User: The target is a DUF6934 family protein from an unclassified Flavobacterium.

Target sequence: MNFSIYKLYPNDDFTVFQFVSLGSKGQILKVIRFYPTSNPKVYNLGLADVRYVDEKEGVITVDDQRVSNNGDIEKIMRTVASSICIFGQHYPDIFVLFGSGSPVRRRLYRMIMQKYFVEISKTFILFGAKRQDDGKIVNVPFCFNVNGDGFFIKFNI

Starting minibinder: MLEELRDMISKIKNGDGVTDREIIKVLSRGYREAVSEIVKGSSKELINEYKSLVAELLQLYLN

Predicted starting complex, target first:
């Protein structure tokens, strides 16, 4: 996980990270955002293409409806993992909820995490998230193929 | 690993004043030990009990 990542450009409080994906479609500006949930111990992680940036207003407009594929998914995932480490160093008590969006993306992320489980577990704590019948979300150990609604990941100090 | 998880769950249920950092340390240590047991091919019973305790502790911590 220490090699072949994109350079991250964080904002002042380390909740927004930009990077440039380089591949078959050229340069694609991407943003990783850590944003709060209703639970103060949990932040969402989102990955999207950047459509434009208004630096005077501090607004990043994203394109979450377009699927861009530069052929670099594993490098992007290593870059995301790096951002989770940096975020976790600044927010050591917060769990990151990841992969709660599209079922296709959730399956892809699950495959990558399973493939690299032992390596990822050296740096992170990984749990699955599963919605119960009463609407509550139950956390389960990830170490096996758990069909859930998302993933909790935390930088392991 | 299992006893430390059980102890923390009991403390929270009894209303003992545990900090978030203490809970996270128990989760972190338990996870590290559980990964080691999985890699070693340890018994299904041990891993299943870990899963149950972690699910309970996380539910208490996050809700």
């Amino acid at each position: 996980m220490n090699f072949s990542i994109y350079k991250l450009y964080p904002n002042d409080d380390f909740t927004v990270f930009q990077f440039v994906s380089l591949g078959s479609k050229g340069q694609i500006l991407k943003v990783i955002r850590f944003y709060p949930t209703s639970n103060p111990k949990v932040y969402n992680l989102g990955l999207a293409d950047v459509r434009y940036v208004d630096e005077k207003e501090g607004v990043i407009t994203v394109d979450d409806q377009r699927v861009s594929n530069n052929g670099d998914i594993e490098k992007i995932m290593r870059t995301v993992a790096s951002s989770i480490c940096i975020f976790g160093q600044h927010y050591p008590d917060i769990f990151v909820l990841f992969g709660s969006g599209s079922p296709v993306r959730r399956r892809l992320y699950r495959m990558i995490m399973q493939k690299y489980f032992v390596e990822i577990s050296k740096t992170f704590i990984l749990f699955g998230a599963k919605r119960q019948d009463d609407g509550k979300i139950v956390n389960v150990p990830f170490c096996f193929n758990v069909n859930g609604d998302g993933f909790f990941i935390k930088f392991n100090i | 690993m299992l006893e430390e998880l059980r102890d923390m769950i009991s403390k929270i249920k009894n209303g003992d004043g545990v900090t978030d950092r203490e809970i996270i340390k128990v989760l972190s240590r338990g996870y590290r030990e559980a990964v080691s047991e999985i890699v070693k091919g340890s018994s299904k019973e041990l891993i299943n009990e870990y899963k149950s305790l972690v699910a309970e502790l996380l539910q208490l911590y996050l809700n």

Model: All structures, and all verdicts on whether binding strengthens, weakens or holds, are computed rather than measured.

User: The first trial is K51→Q, in the binder's helix 3, where the lysine rests against the target's P141. What happens?

Model: The substitution is predicted to stabilize the complex, so this design becomes the parent, the one that further trials build on. Glutamine rests against P141 too, and the contacts do not explain the gain.

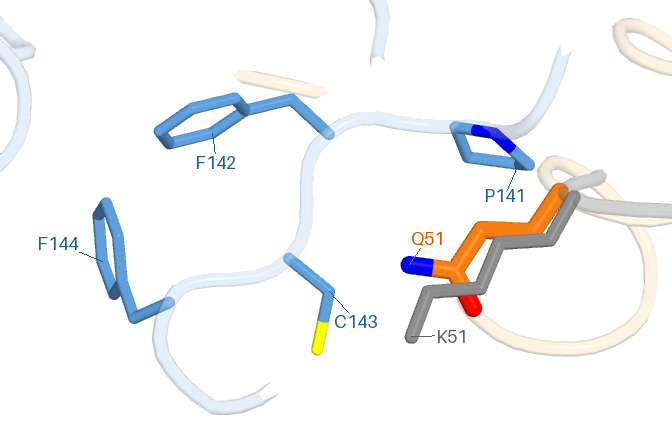
K51→Q near target P141, F142, C143 and F144, with the old side chain gray, the new one orange and target residues blue. Here and below, any dashes link polar atoms that lie close in one sampled model; the text counts only contacts that most of the models share.

User: What about K40→R in helix 2? That lysine has no lasting contact with the target.

Model: Predicted stability is about the same, and the parent keeps K40. Arginine finds no steady partner either, so this probably just exchanges one positive charge for another outside the interface.

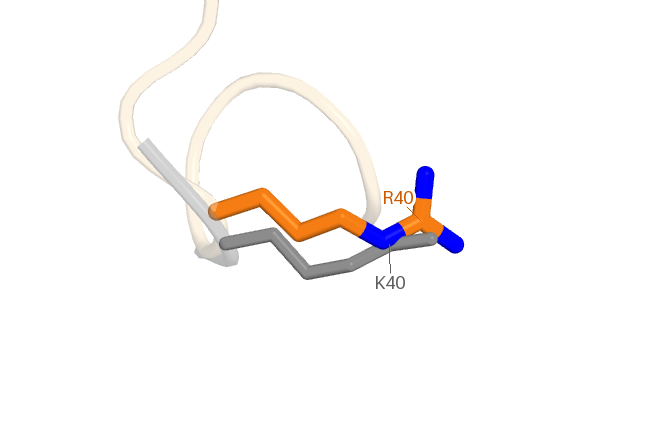
K40→R, with no target residue near enough to draw.

User: Binder V35, also in helix 2, lies against target F117 and S121. How does V35→A fare?

Model: It is predicted to destabilize the complex, so valine stays. Alanine still touches F117 but loses S121. Although binder I38 picks up target F142, the smaller side chain likely leaves this spot underfilled.

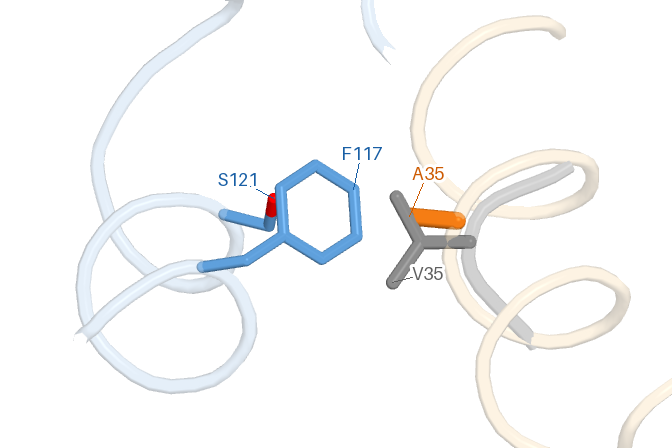
V35→A beside target F117 and S121.

User: Next is Y31→M in helix 2. The tyrosine hydrogen-bonds to target S121 and lies against S121, I125, L126 and F127.

Model: The prediction is a less stable complex, and the parent stands. Methionine keeps I125 and F127, and binder L62 gains contact with target F152, but S121 and L126 are lost. A flexible, nonpolar chain seems to replace only part of what the ring and its hydroxyl supply.

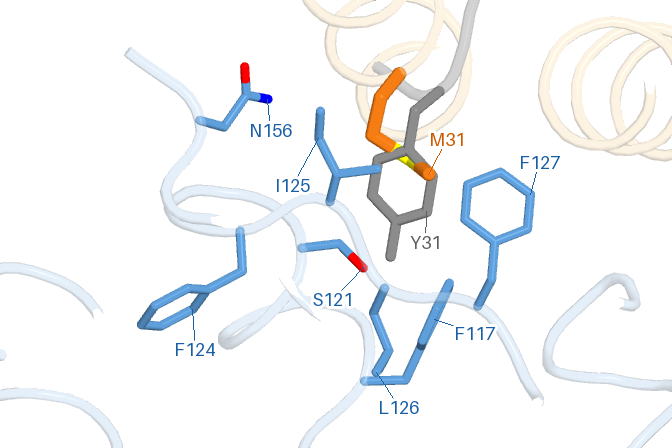
Y31→M among target S121, I125, L126 and F127.

User: And Y31→R/Y61→F? Besides that same tyrosine, it changes Y61 in helix 3, which touches target K41 and F95, hydrogen-bonds to the backbone of D93, and bonds to K41 through its own backbone.

Model: The pair is predicted to destabilize the complex greatly and is dropped. The binder cannot be placed reliably, so there are no new contacts to describe. Arginine brings charge to a largely nonpolar patch and phenylalanine lacks the hydroxyl that probably reaches D93, but either or both could be responsible.

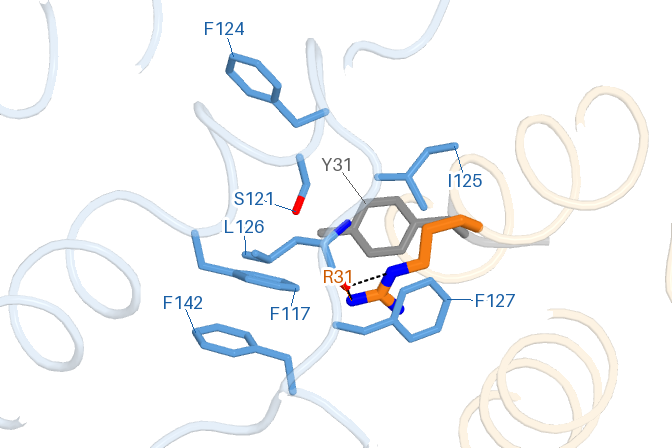
Y31→R with target F117, S121, I125 and F127.

User: What does D20→W/Q51→M/L58→Q do? D20 in helix 2 forms a salt bridge with target K41. In helix 3, Q51 touches target P141, and L58 touches F127 and N139.

Model: Together they are predicted to stabilize the complex, and all three enter the parent. W20 leans on K41, M51 has no steady partner in this model, and Q58 touches F95, F127 and N139.

Elsewhere, binder L27 reaches target F95, while binder Y31 and R32 bond to the backbones of L126 and N156, respectively. Binder I24, Y31 and V35 lose their respective packing against D93, L126 and F117. With so much shifting, this trial alone cannot credit any one substitution.

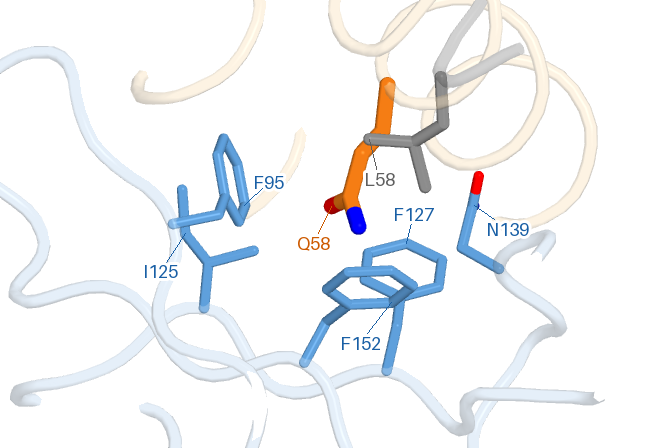
L58→Q among target F95, F127, N139 and F152.

User: Binder Q59 in helix 3 sits against target V138 and makes backbone-mediated hydrogen bonds with N139. What comes of Q59→E?

Model: A large destabilization is predicted, so Q59 remains. Glutamate gives up those contacts and only grazes target K136, though binder R21 gains a salt bridge with D93. Unlike glutamine, its side chain cannot donate a hydrogen bond, which may be what the N139 backbone requires.

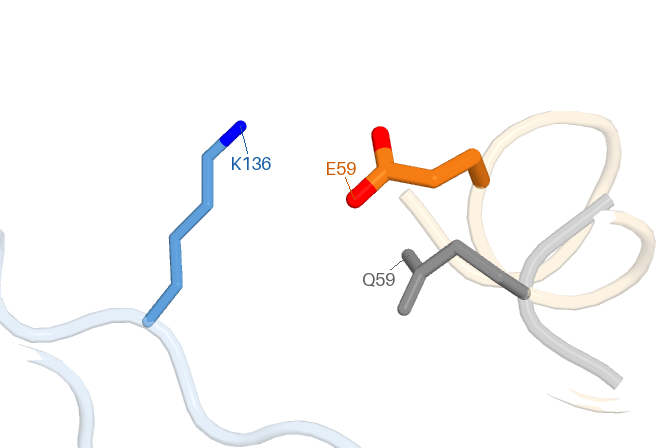
Q59→E near target K136, with the old binder laid onto the new pose.

User: W20→D/Q58→L restores two starting residues. At present W20 touches target K41, and Q58 touches F95, F127 and N139. What is the result?

Model: This is predicted to stabilize the complex and gives the new parent. D20 regains its salt bridge, and L58 keeps the same neighbors as glutamine, plausibly suiting the two aromatic rings better, though the reversions are not tested separately. Only Q51→M survives from the earlier triple, so the predictions favor methionine over glutamine at 51.

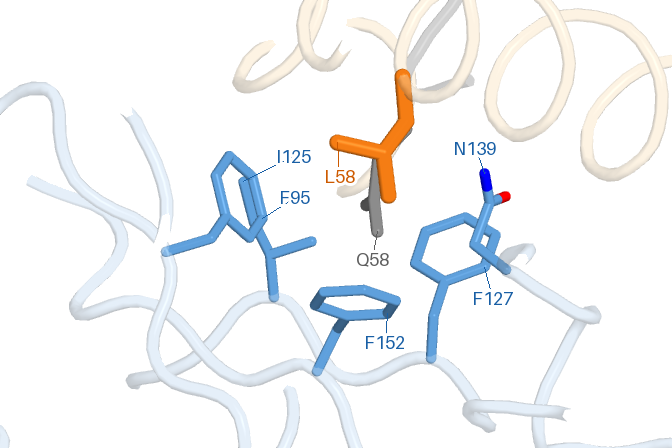
Q58→L among target F95, F127, N139 and F152.

User: How about A55→S in helix 3, where alanine nestles against target F127 and P141?

Model: Serine is predicted to stabilize the complex and is carried forward. It keeps P141 and trades the F127 contact for hydrogen bonds to target N139, from both its side chain and its backbone. The hydroxyl likely helps by satisfying a polar neighbor while adding little bulk.

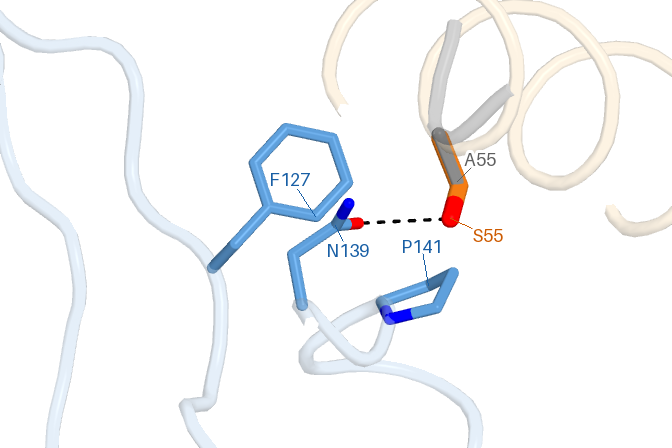
A55→S beside target F127, N139 and P141.

User: In this parent, binder V35 touches target S121. What happens with V35→F?

Model: The complex is predicted to be strongly destabilized, and valine is retained. The ring reaches target V118, S121 and K122, but binder M51 loses a contact it makes with C143 in the parent. The extra bulk may push the binder out of position. Since alanine also fares poorly, this site seems to prefer an intermediate size.

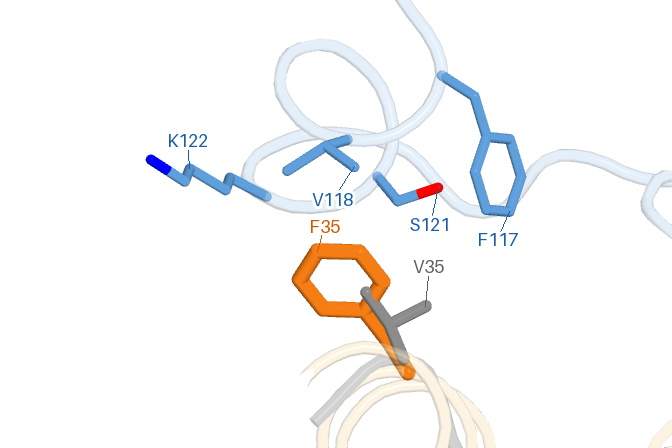
V35→F against target F117, V118, S121 and K122.

User: Consider V39→I/L58→M/Q59→P. V39 in helix 2 touches target V118, L58 lies on F95, F127 and N139, and Q59 touches V138 while hydrogen-bonding to N139.

Model: This combination is predicted to destabilize the complex severely, so none of it is kept. I39 and M58 retain their neighbors, but P59 only brushes N139. Binder I24 replaces L27 against target F95, binder N48 loses F144, and M51 loses C143. Proline is the natural suspect, since it removes the side-chain amide and can distort a helix, but it is not tested alone.

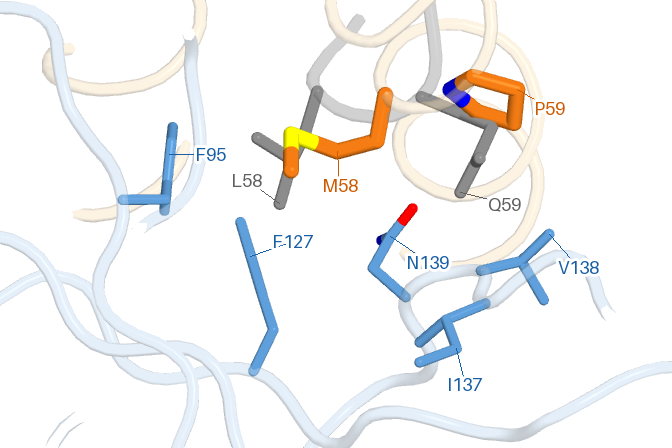
L58→M/Q59→P near target F95, F127, V138 and N139.

User: What about D20→S, at the aspartate that pairs with target K41?

Model: Predicted stability hardly changes, and D20 stays. Serine makes only glancing contact with target K41 and D93. The salt bridge apparently contributes little, perhaps because water competes for both charges.

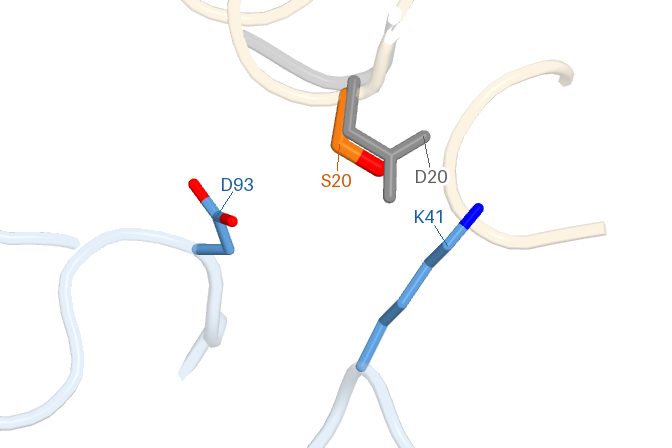
D20→S near target K41 and D93.

User: Next is Y31→F/V39→F/M51→F. Y31 hydrogen-bonds to target S121 and the L126 backbone while touching S121, I125 and F127. V39 meets V118, and M51 now sits among F117, P141, C143 and F144.

Model: These substitutions are predicted to destabilize the complex sharply, leaving the parent in place. F31 touches S121, I125 and L126 without either hydrogen bond, F39 stays on V118, and F51 keeps only P141.

Binder L27 and N48 lose their packing and S55 its backbone bond, while I24 meets target D93 and binder D20 comes close to that like charge. The missing hydroxyl and a rigid ring at 51 are both plausible causes, but their effects cannot be separated.

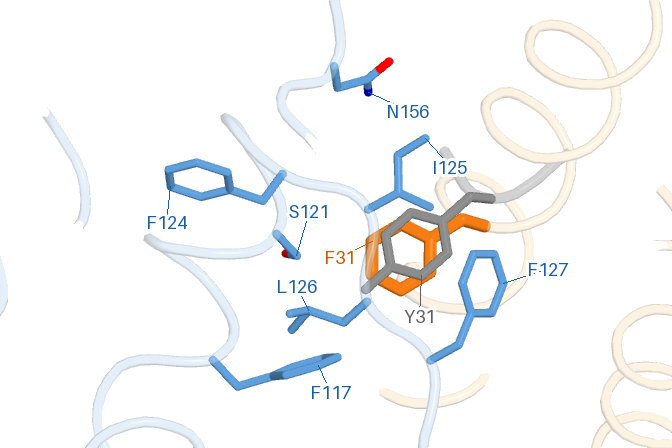
Y31→F among target S121, I125, L126 and F127.

User: Binder R32 in helix 2 hydrogen-bonds to the backbone of target N156. What does R32→L do?

Model: It is predicted to leave the complex about as stable as before, so the parent keeps arginine. Leucine merely skims target S121 and N156, which suggests that the hydrogen bond is dispensable.

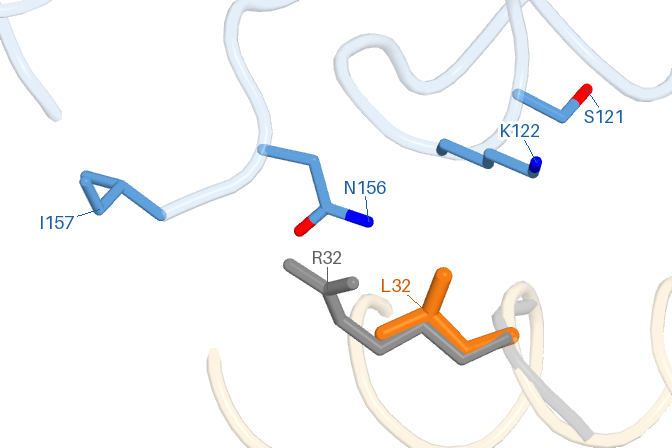
R32→L near target S121, K122, N156 and I157.

User: And L62→H, near the end of helix 3? The leucine lies against target F95 and F152, and its backbone bonds to N39.

Model: Histidine is predicted to destabilize the complex by a wide margin and is rejected. It leaves those partners to touch and hydrogen-bond with target N139, while binder N48 loses F144 and M51 loses C143 and F144. The aromatic patch probably needs a nonpolar partner to keep the whole helix seated.

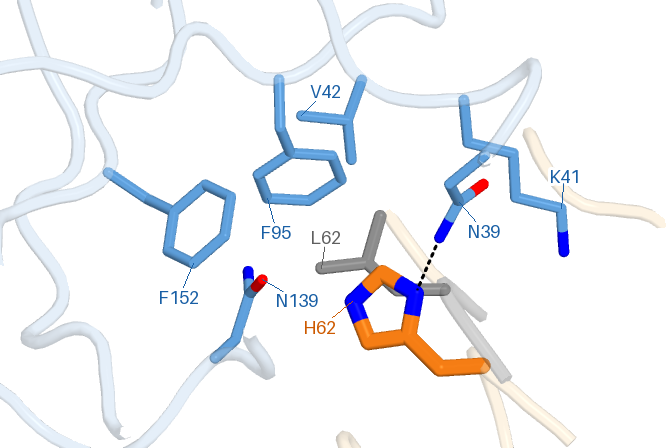
L62→H with target N39, F95, N139 and F152.

User: Binder L27 in helix 2 also touches target F95. How does L27→Y turn out?

Model: The prediction is a much less stable complex, so leucine stays. Tyrosine keeps F95 and adds I125, binder S55 gains F127, and I24 moves from target K154 to D93. Meanwhile, M51 loses C143 and F144. The larger ring may tilt the binder at the expense of distant packing.

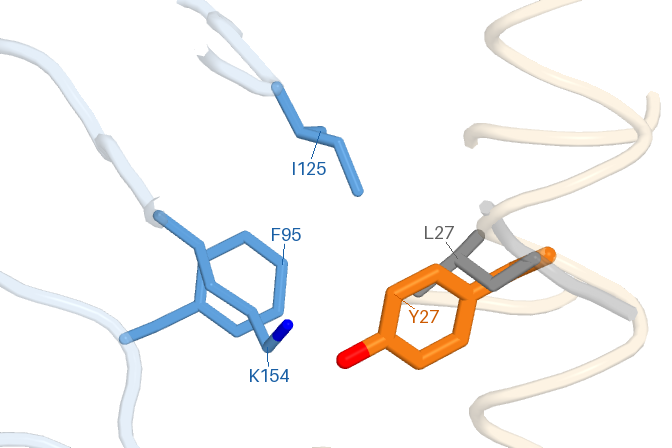
L27→Y beside target F95, I125 and K154.

User: What about D20→E/S52→E/Y61→L? D20 pairs with target K41, and S52 in helix 3 just brushes F144. Y61 still lies on K41 and F95, with hydrogen bonds to K41 and the D93 backbone.

Model: The three are predicted to destabilize the complex heavily and are discarded. No reliable binding arrangement emerges, so contacts cannot explain the loss. Both trials that replace Y61 end this way, hinting that it matters, though each includes other substitutions.

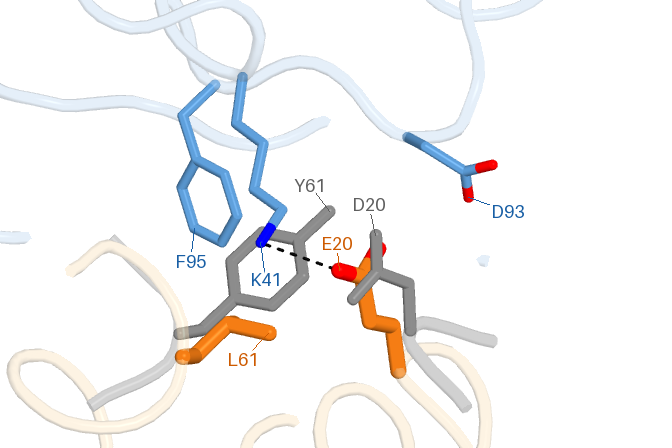
D20→E/Y61→L near target K41, D93 and F95.

User: Binder N48 in helix 3 rests against target F144. What follows from N48→F?

Model: No appreciable change in stability is predicted, and N48 remains. Phenylalanine touches the same F144, so a second ring seems to offer no advantage here.

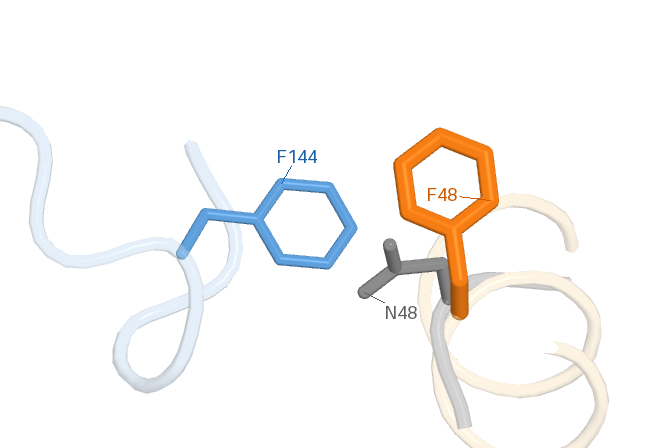
N48→F beside target F144.

User: Which design comes out best overall?

Model: It is the starting binder with K51→M/A55→S. Together these are predicted to stabilize the complex greatly relative to the start, and the interface is modelled with confidence.

Final sequence: MLEELRDMISKIKNGDGVTDREIIKVLSRGYREAVSEIVKGSSKELINEYMSLVSELLQLYLN

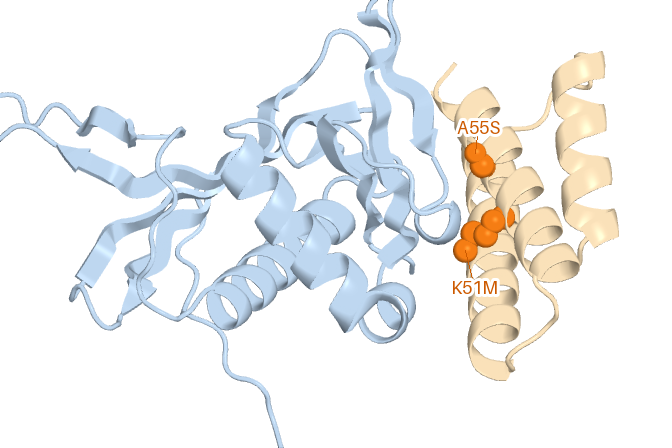
The final complex, with the target pale blue, the binder pale orange, and the changed side chains M51 and S55 as orange spheres.

User: What does this target want from a binder?

Model: The predictions favor two helices that cover its nonpolar patches with closely fitting side chains and a few specific hydrogen bonds. On binder helix 2, that means tyrosine at 31, with its ring on target I125 and F127 and its bonds to S121 and the L126 backbone. It is flanked by moderately sized aliphatic residues, leucine at 27 and valine at 35.

On helix 3, they favor flexible methionine at 51 for the target patch of F117, P141, C143 and F144, and leucines at 58 and 62 for the rings of F95, F127 and F152. Serine at 55 and glutamine at 59 give target N139 neutral hydrogen-bonding partners. Tyrosine at 61 looks worth keeping, although the evidence for it, as for L58, comes only from combined substitutions.

Binder positions 20, 32, 40 and 48 tolerate the single substitutions tried. The predictions argue against large rings at 27 or 35, alanine at 35, replacing Y31, a negative charge or probably proline at 59, and histidine at 62.